The target is the PadR N-terminal domain-containing transcription regulator from Rathayibacter.

Target sequence: MTPPLPPTAFWILTVLSRGRRHGYAILAEARELSSGDAVLKVPTLYSALERLTADGLVAVDGEEVSDGRLRRFFRLTGAGGKALATELARLQVMVEQGSAALRERPEGVVA

Starting minibinder sequence: GIAQIARFLENPEELSADDLFEIFVELMRAVLEGEKYKKSTADLAISRLRRGFKHHGLEAEYQDLYEEFKEAVAAKQ

A model of the two together, with the target as the first chain:
């Protein structure tokens, strides 16, 4: 029923589940949390944010003055949290089945 | 907007590397969202960002972001 989240969307929603963030923070935290696998170019990030916002999974959460600068923040919505949770449930089934298959190999387990 | 972003770059050598990255990302966001701007204002911001990155020894990182900026501009043409 629900299509899988693209990797870009997965990492954006994961970062925002930890709190609202401005764009540079999303890029930096996605790279850190993914151990370098989620390296996003800026145009790719904002294209994904636009789609996630249009889908109601992310929202602009105002702008904040810090050090004399106005920063635009994004936050996870309730629907975004549900979408991430649904994706995690799907991934858990895949991990469970893949792991079981590896353990049943005649040559032993490859973790 | 972009004019406001450029004002934060008055003294780019006084900004931290993280601030310079953030400002460059915000500049690209404004372009990608279709905010109107004068080419001269964008050129000034880019020139000041280059000074800041060069001050921190981050010229290679500036060039990577500049290529992304050109992509953002092209996407809106």
């Amino acid at each position: 029923m629900t299509p899988p989240l693209p990797p870009t969307a997965f990492w954006i929603l994961t970062v925002l589940s930890r709190g609202r963030r401005h764009g540079y923070a999303i890029l930096a935290e996605a790279r850190e949390l993914s151990s370098g696998d989620a390296v996003l170019k800026v145009p790719t990030l904002y294209s994904a944010l636009e789609r996630l916002t249009a889908d109601g999974l992310v929202a602009v959460d105002g702008e904040e003055v810090s050090d004399g600068r106005l920063r635009r923040f994004f936050r996870l919505t309730g629907a975004g949290g549900k979408a991430l949770a649904t994706e995690l449930a799907r991934l858990q089934v895949m991990v469970e089945q893949g792991s079981a298959a590896l353990r049943e190999r005649p040559e032993g387990v490859v973790a | 907007g972009i004019a406001q972003i450029a004002r934060f770059l008055e003294n780019p050598e006084e900004l931290s590397a993280d601030d310079l990255f953030e400002i460059f990302v915000e500049l690209m966001r404004a372009v990608l969202e279709g905010e109107k701007y004068k080419k001269s204002t964008a050129d000034l911001a880019i020139s000041r960002l280059r000074r800041g990155f060069k001050h921190h020894g981050l010229e290679a990182e500036y060039q990577d972001l500049y290529e992304e900026f050109k992509e953002a501009v092209a996407a809106k043409q």

Every structure and every effect on binding described here comes from computation, not experiment.

## Step 1: Val25 and Leu32

Is the binder improved by tyrosine in place of both Val25 and Leu32?

Result: It appears not; predicted binding worsens sharply. Val25 sat against the target's Tyr24, Val42 and Tyr46, and Leu32 against its Pro43 and Tyr46. The variant cannot be placed reliably, perhaps because one or both rings crowd this face of binder helix 2. The starting design remains the incumbent.

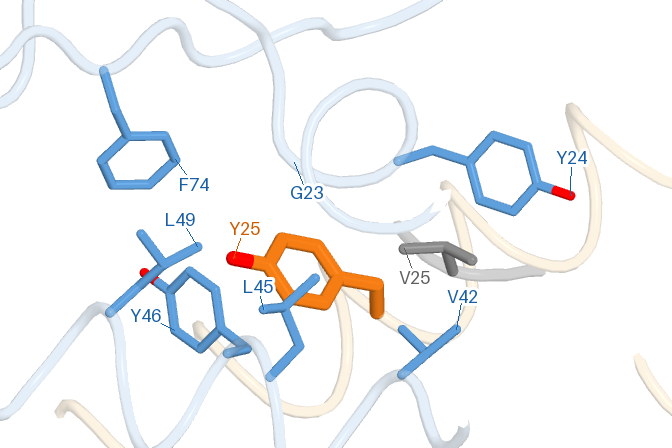
Tyrosine (orange) in place of Val25 (gray), with target residues including Tyr24, Val42 and Tyr46 in blue. Each close-up shows one of several predicted models, with close polar atoms joined by dashes; the text follows the consensus of the predictions, so the two can differ.

## Step 2: Met28 and Glu68

What is the verdict on isoleucine in place of the binder's Met28 and aspartate in place of Glu68?

Result: Favorable, with stronger predicted binding. Ile28, on helix 2, keeps methionine's contact with target Val42. Asp68, on helix 4, still touches target Lys41 and hydrogen-bonds to the Val42 backbone, and now also nestles against Val42 and Pro43. The shorter acid may fit more closely, though neither substitution can be credited alone. Both carry forward.

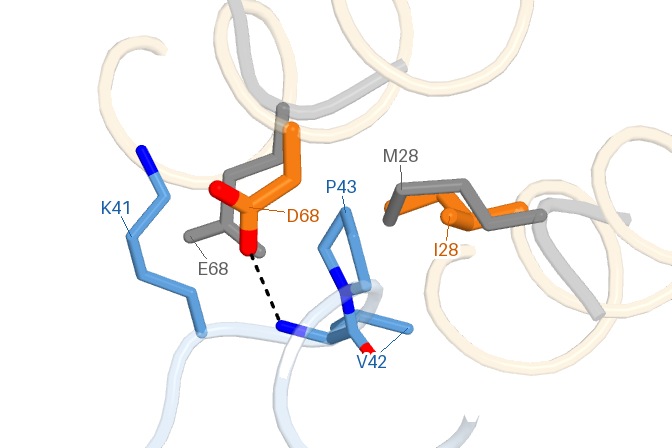
Aspartate in place of Glu68 and isoleucine in place of Met28, with target Lys41, Val42 and Pro43.

## Step 3: Phe8 and Phe21

Is binding preserved, improved or reduced with aspartate in place of the binder's Phe8 and Phe21?

Result: Greatly reduced, in the prediction. Phe8, on helix 1, lay against target Gly68 and Arg69, and Phe21 against target Tyr24. The binder now sits differently: Asp8 has no lasting partner, while Asp21 pairs with target Arg31 and hydrogen-bonds to the Val42 backbone. These polar contacts apparently cannot replace the aromatic packing.

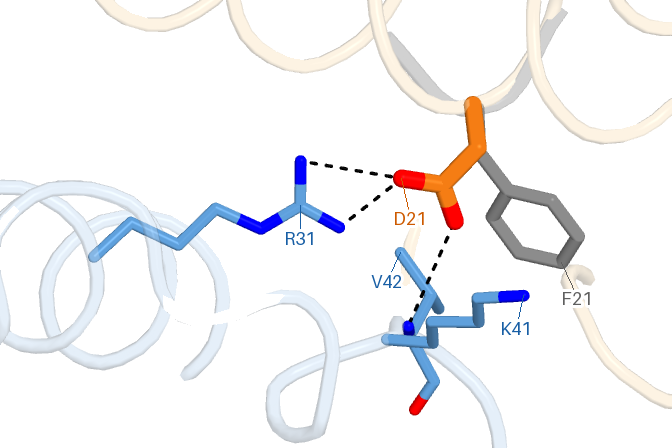
Aspartate in place of Phe21, with the old binder overlaid on the new pose, and target Arg31, Lys41 and Val42.

## Step 4: Leu32 and Asp68

Does binding get worse or better with phenylalanine in place of the binder's Leu32 and lysine in place of Asp68?

Result: Much worse, the prediction suggests. Leu32 and Asp68 both touched target Pro43, and the variant has no dependable binding arrangement. A bulkier ring, a positive charge beside target Lys41, or both could be responsible. The incumbent stays.

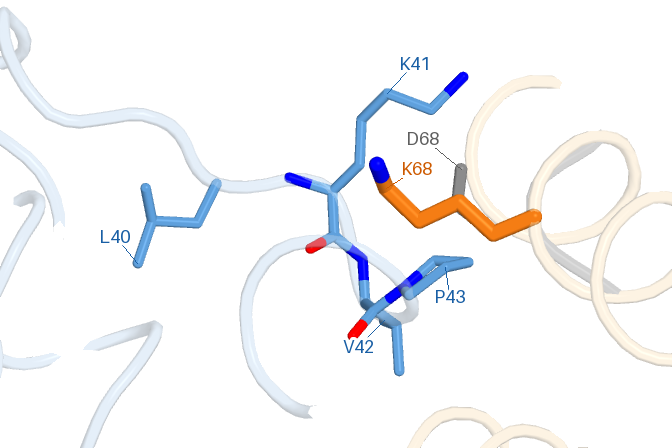
Lysine in place of Asp68, overlaid on the earlier pose, with target Lys41, Val42 and Pro43.

## Step 5: Glu26

Will aspartate in place of Glu26 let the binder engage the target more strongly?

Result: Yes, it is predicted to. Either acid at this helix 2 position only grazes target Leu70, so the contacts do not explain the gain. Asp26 joins the incumbent.

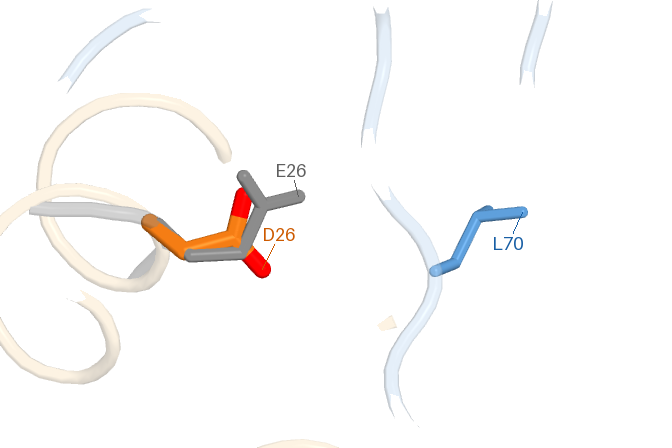
Aspartate in place of Glu26, with target Leu70.

## Step 6: Glu71

Is the binder improved by valine in place of Glu71?

Result: It appears not; predicted binding hardly changes. Valine keeps this helix 4 position in contact with target Pro43 but gives up the salt bridge to Lys41. Binder Asp18 also loses its hydrogen bond to target Tyr24. Neither bond seems essential, though the incumbent retains Glu71.

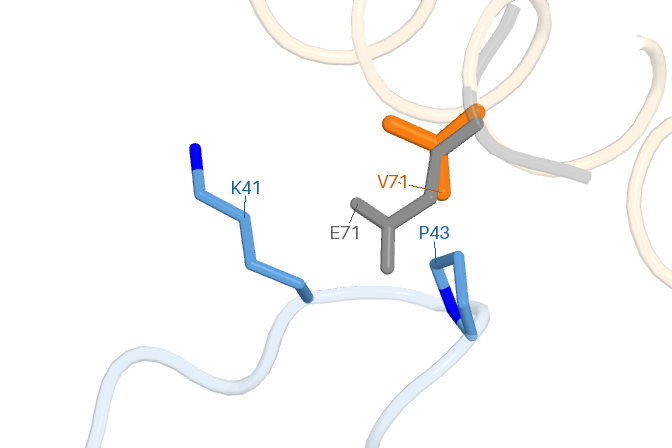
Valine in place of Glu71, with target Lys41 and Pro43.

## Step 7: Arg29

What is the verdict on proline in place of the binder's Arg29?

Result: Unfavorable, with far weaker predicted binding. Arg29 leaned on target Tyr46, close to the like charge of Arg72. Proline removes that charge pairing, yet no convincing complex emerges. Lacking a backbone amide hydrogen, it probably disrupts helix 2.

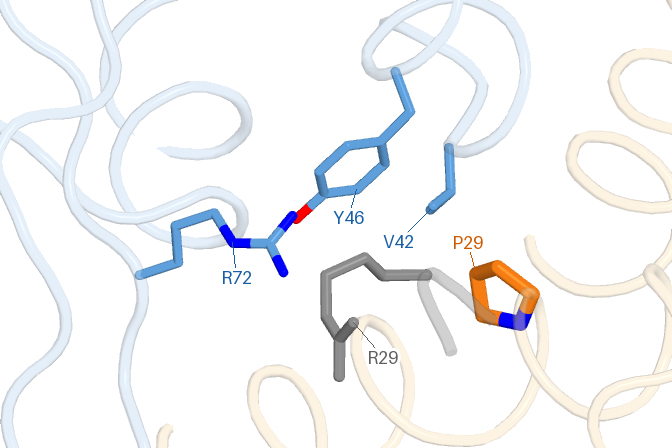
Proline in place of Arg29, overlaid on the earlier pose, with target Val42, Tyr46 and Arg72.

## Step 8: Glu71

Is binding preserved, improved or reduced with lysine in place of the binder's Glu71?

Result: Reduced, as modelled. The contacts with target Lys41 and Pro43 disappear, as does binder Asp18's hydrogen bond to target Tyr24. Valine shed the salt bridge and hydrogen bond without evident cost, so repulsion from Lys41 or lost packing on Pro43 is the likelier cause.

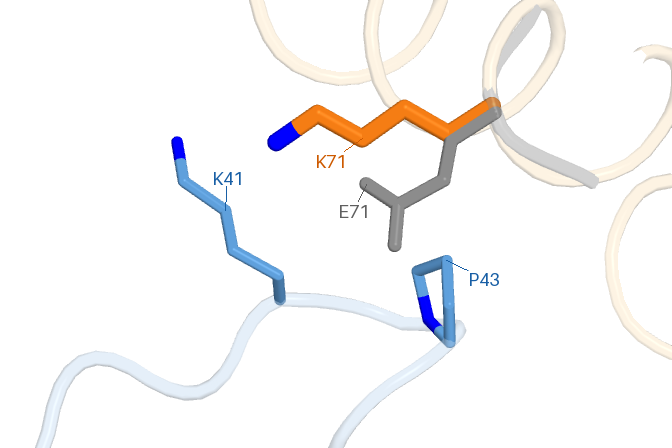
Lysine in place of Glu71, with target Lys41 and Pro43.

## Step 9: Phe8 and Asp19

Does binding get worse or better with lysine in place of the binder's Phe8 and glutamate in place of Asp19?

Result: It is expected to get far worse. Phe8 rested on target Gly68 and Arg69, and Asp19 formed a salt bridge with that arginine. The variant's placement is uncertain. Trading a ring for a positive charge near Arg69 plausibly hurts, but the longer acid may contribute.

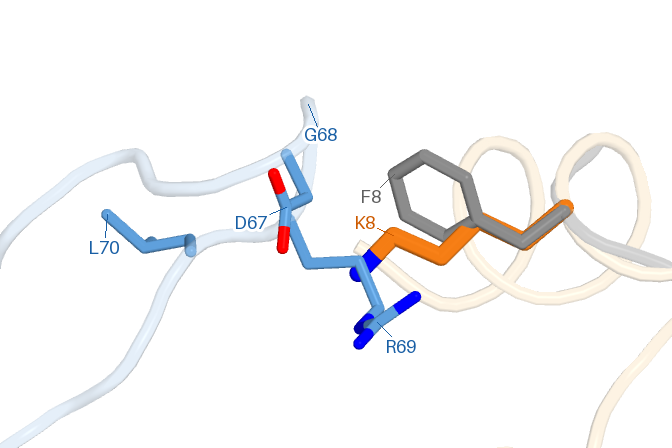
Lysine in place of Phe8, overlaid on the earlier pose, with target Gly68 and Arg69.

## Step 10: Asp26

Will leucine in place of Asp26 let the binder engage the target more strongly?

Result: No, far less strongly, by prediction. Asp26 only brushed target Leu70, which does little to explain why the variant finds no reliable fit. Since both acids fare better than leucine, negative charge or polarity may matter here.

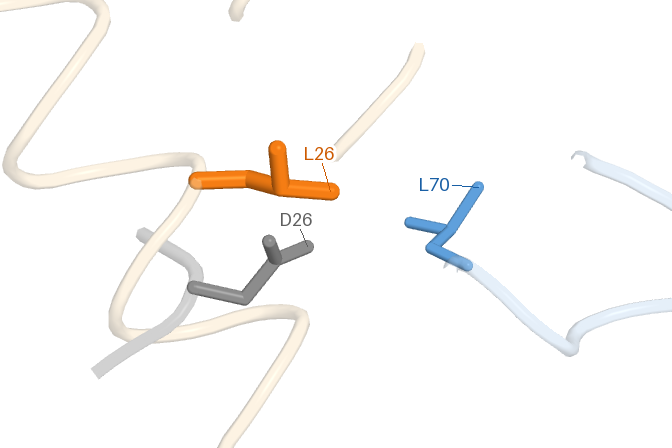
Leucine in place of Asp26, with target Leu70.

## Step 11: Asp68

Is the binder improved by isoleucine in place of Asp68?

Result: It appears not; computed binding falls steeply. No trustworthy bound structure emerges. Aspartate, like glutamate before it, hydrogen-bonded to the backbone of target Val42. Isoleucine's side chain cannot, which may account for the loss.

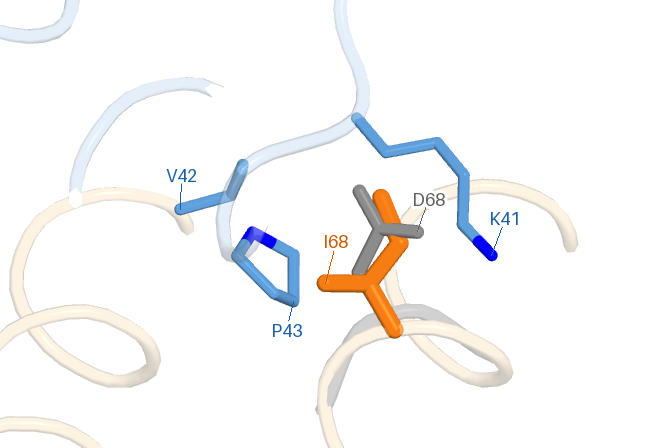
Isoleucine in place of Asp68, overlaid on the earlier pose, with target Lys41, Val42 and Pro43.

## Step 12: Asp19 and Asp26

What is the verdict on tyrosine in place of the binder's Asp19 and phenylalanine in place of Asp26?

Result: Unfavorable, with much weaker modelled binding. Two acids become bulky rings, removing the charge that paired Asp19 with target Arg69, and the binder's position is unresolved. Leucine at position 26 was already damaging by itself, so tyrosine's share is unknown.

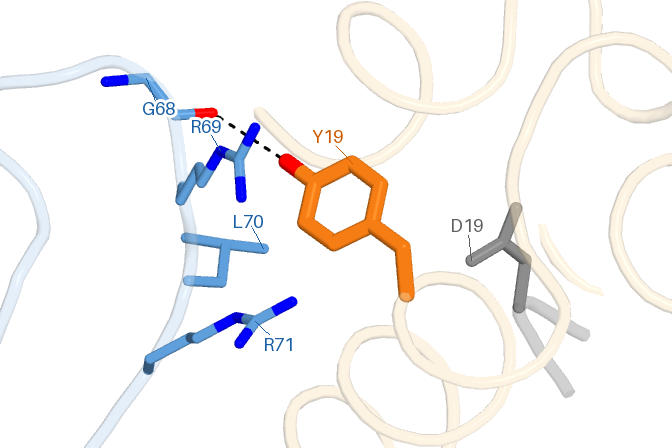
Tyrosine in place of Asp19, with target Gly68, Arg69, Leu70 and Arg71.

## Step 13: Ile28 and Glu33

Is binding preserved, improved or reduced with tyrosine in place of the binder's Ile28 and aspartate in place of Glu33?

Result: Predicted binding is severely reduced. Ile28 touched target Val42, and Glu33 paired with target Arg72; the variant has no clear docking position. Tyrosine may be too large or aspartate too short, but their effects cannot be separated.

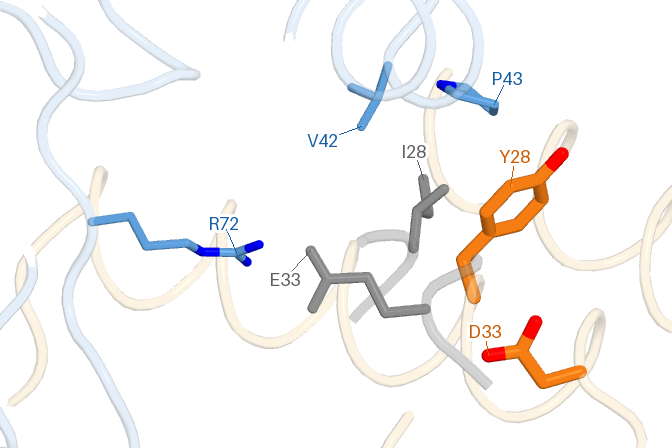
Tyrosine in place of Ile28 and aspartate in place of Glu33, with target Val42, Pro43 and Arg72.

## Step 14: Asp68 and Glu71

Does binding get worse or better with leucine in place of the binder's Asp68 and isoleucine in place of Glu71?

Result: Far worse, according to the prediction. Both acids that met target Lys41 are gone, and the complex cannot be modelled with confidence. Because position 71 tolerated valine, suspicion falls mainly on position 68.

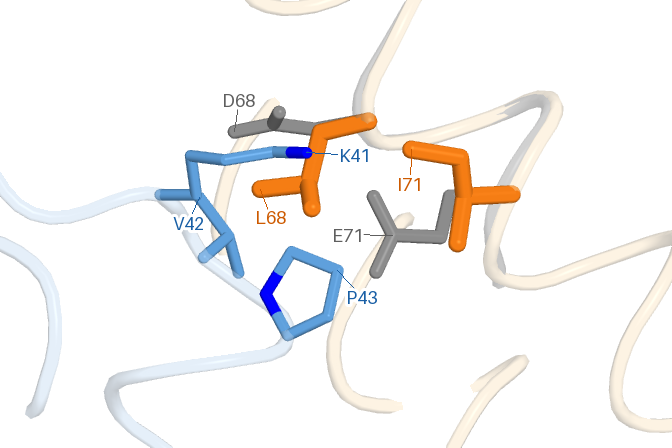
Leucine in place of Asp68 and isoleucine in place of Glu71, overlaid on the earlier pose, with target Lys41, Val42 and Pro43.

## Step 15: Asp68

Will leucine in place of Asp68, on its own, let the binder engage the target more strongly?

Result: No, predicted binding is far weaker. The placement is again unreliable, so this substitution suffices for a large loss even with Glu71 present. Leucine resembles aspartate in shape, suggesting that the site beside target Lys41 and Val42 needs the carboxylate's charge or hydrogen bonding.

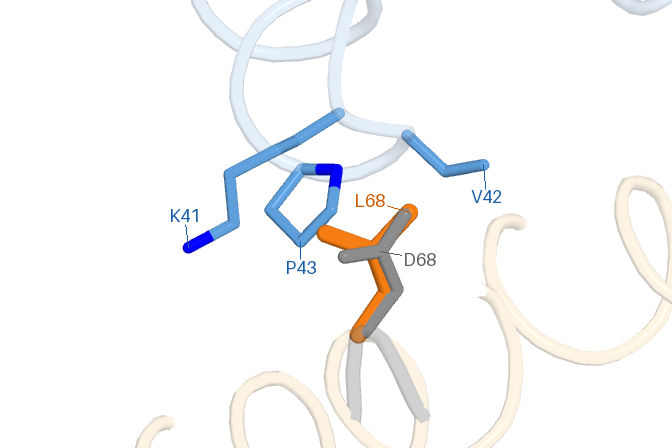
Leucine in place of Asp68, overlaid on the earlier pose, with target Lys41, Val42 and Pro43.

## Step 16: Arg29

Is the binder improved by methionine in place of Arg29?

Result: It appears so; predicted binding strengthens. Methionine keeps the contact with target Tyr46, adds Val42 and Leu45, and removes a positive charge near Arg72. Unlike proline, it also suits a helix, and this combination probably explains the gain. Elsewhere, binder Asp26 gains a hydrogen bond to target His22, and binder Glu33 settles against Tyr46. Binder Asp18 loses its hydrogen bond to target Tyr24, while binder Glu22 and Val25 stop packing against target Arg71 and Leu27, respectively. Met29 carries forward.

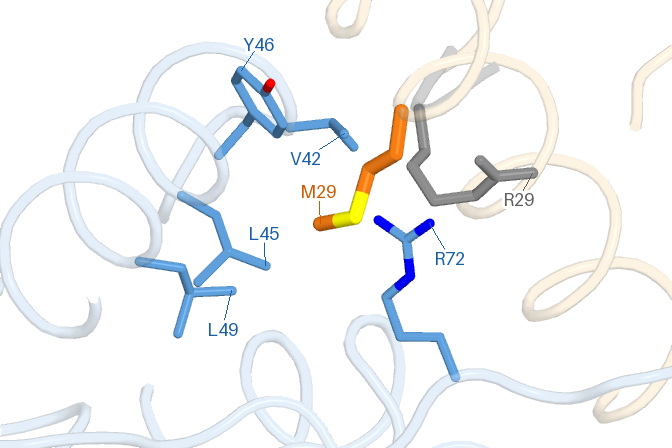
Methionine in place of Arg29, with target Val42, Leu45, Tyr46 and Arg72.

## The overall best

The best design carries Asp26, Ile28, Met29 and Asp68. It is predicted to bind far better than the start, through a confidently modelled interface.

Final sequence: GIAQIARFLENPEELSADDLFEIFVDLIMAVLEGEKYKKSTADLAISRLRRGFKHHGLEAEYQDLYEDFKEAVAAKQ

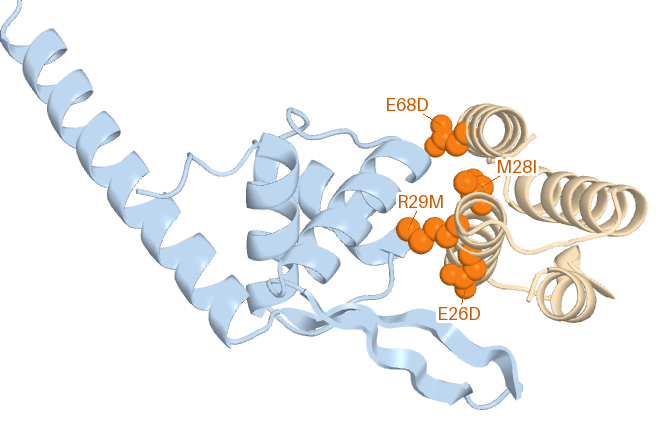
The final complex, with the target pale blue, the binder pale orange and side chains that differ from the start as orange spheres.

The predictions favor a nonpolar face on binder helix 2 against the target's Tyr24, Val42, Pro43, Leu45 and Tyr46. Binder Phe21 supplies a ring, while Val25, Ile28, Met29 and Leu32 supply moderately sized hydrophobic side chains. Binder Phe8 and Ile23 add packing against target Arg69.

They also favor acids around this face: binder Asp19, Glu22 and Asp26 toward target Arg69, Glu22 also toward target Arg71, and Glu33 toward target Arg72. On helix 4, position 68 does best with an acid that hydrogen-bonds to the target's Val42 backbone, whereas position 71 accepts glutamate or valine.

The substitutions to avoid, on these predictions, are proline at binder position 29, lysine at 71, and hydrophobic residues at 26 or 68. Aromatic rings at 25, 28 or 32 and charges at 8 or 21 also look unfavorable, although that evidence comes only from paired substitutions.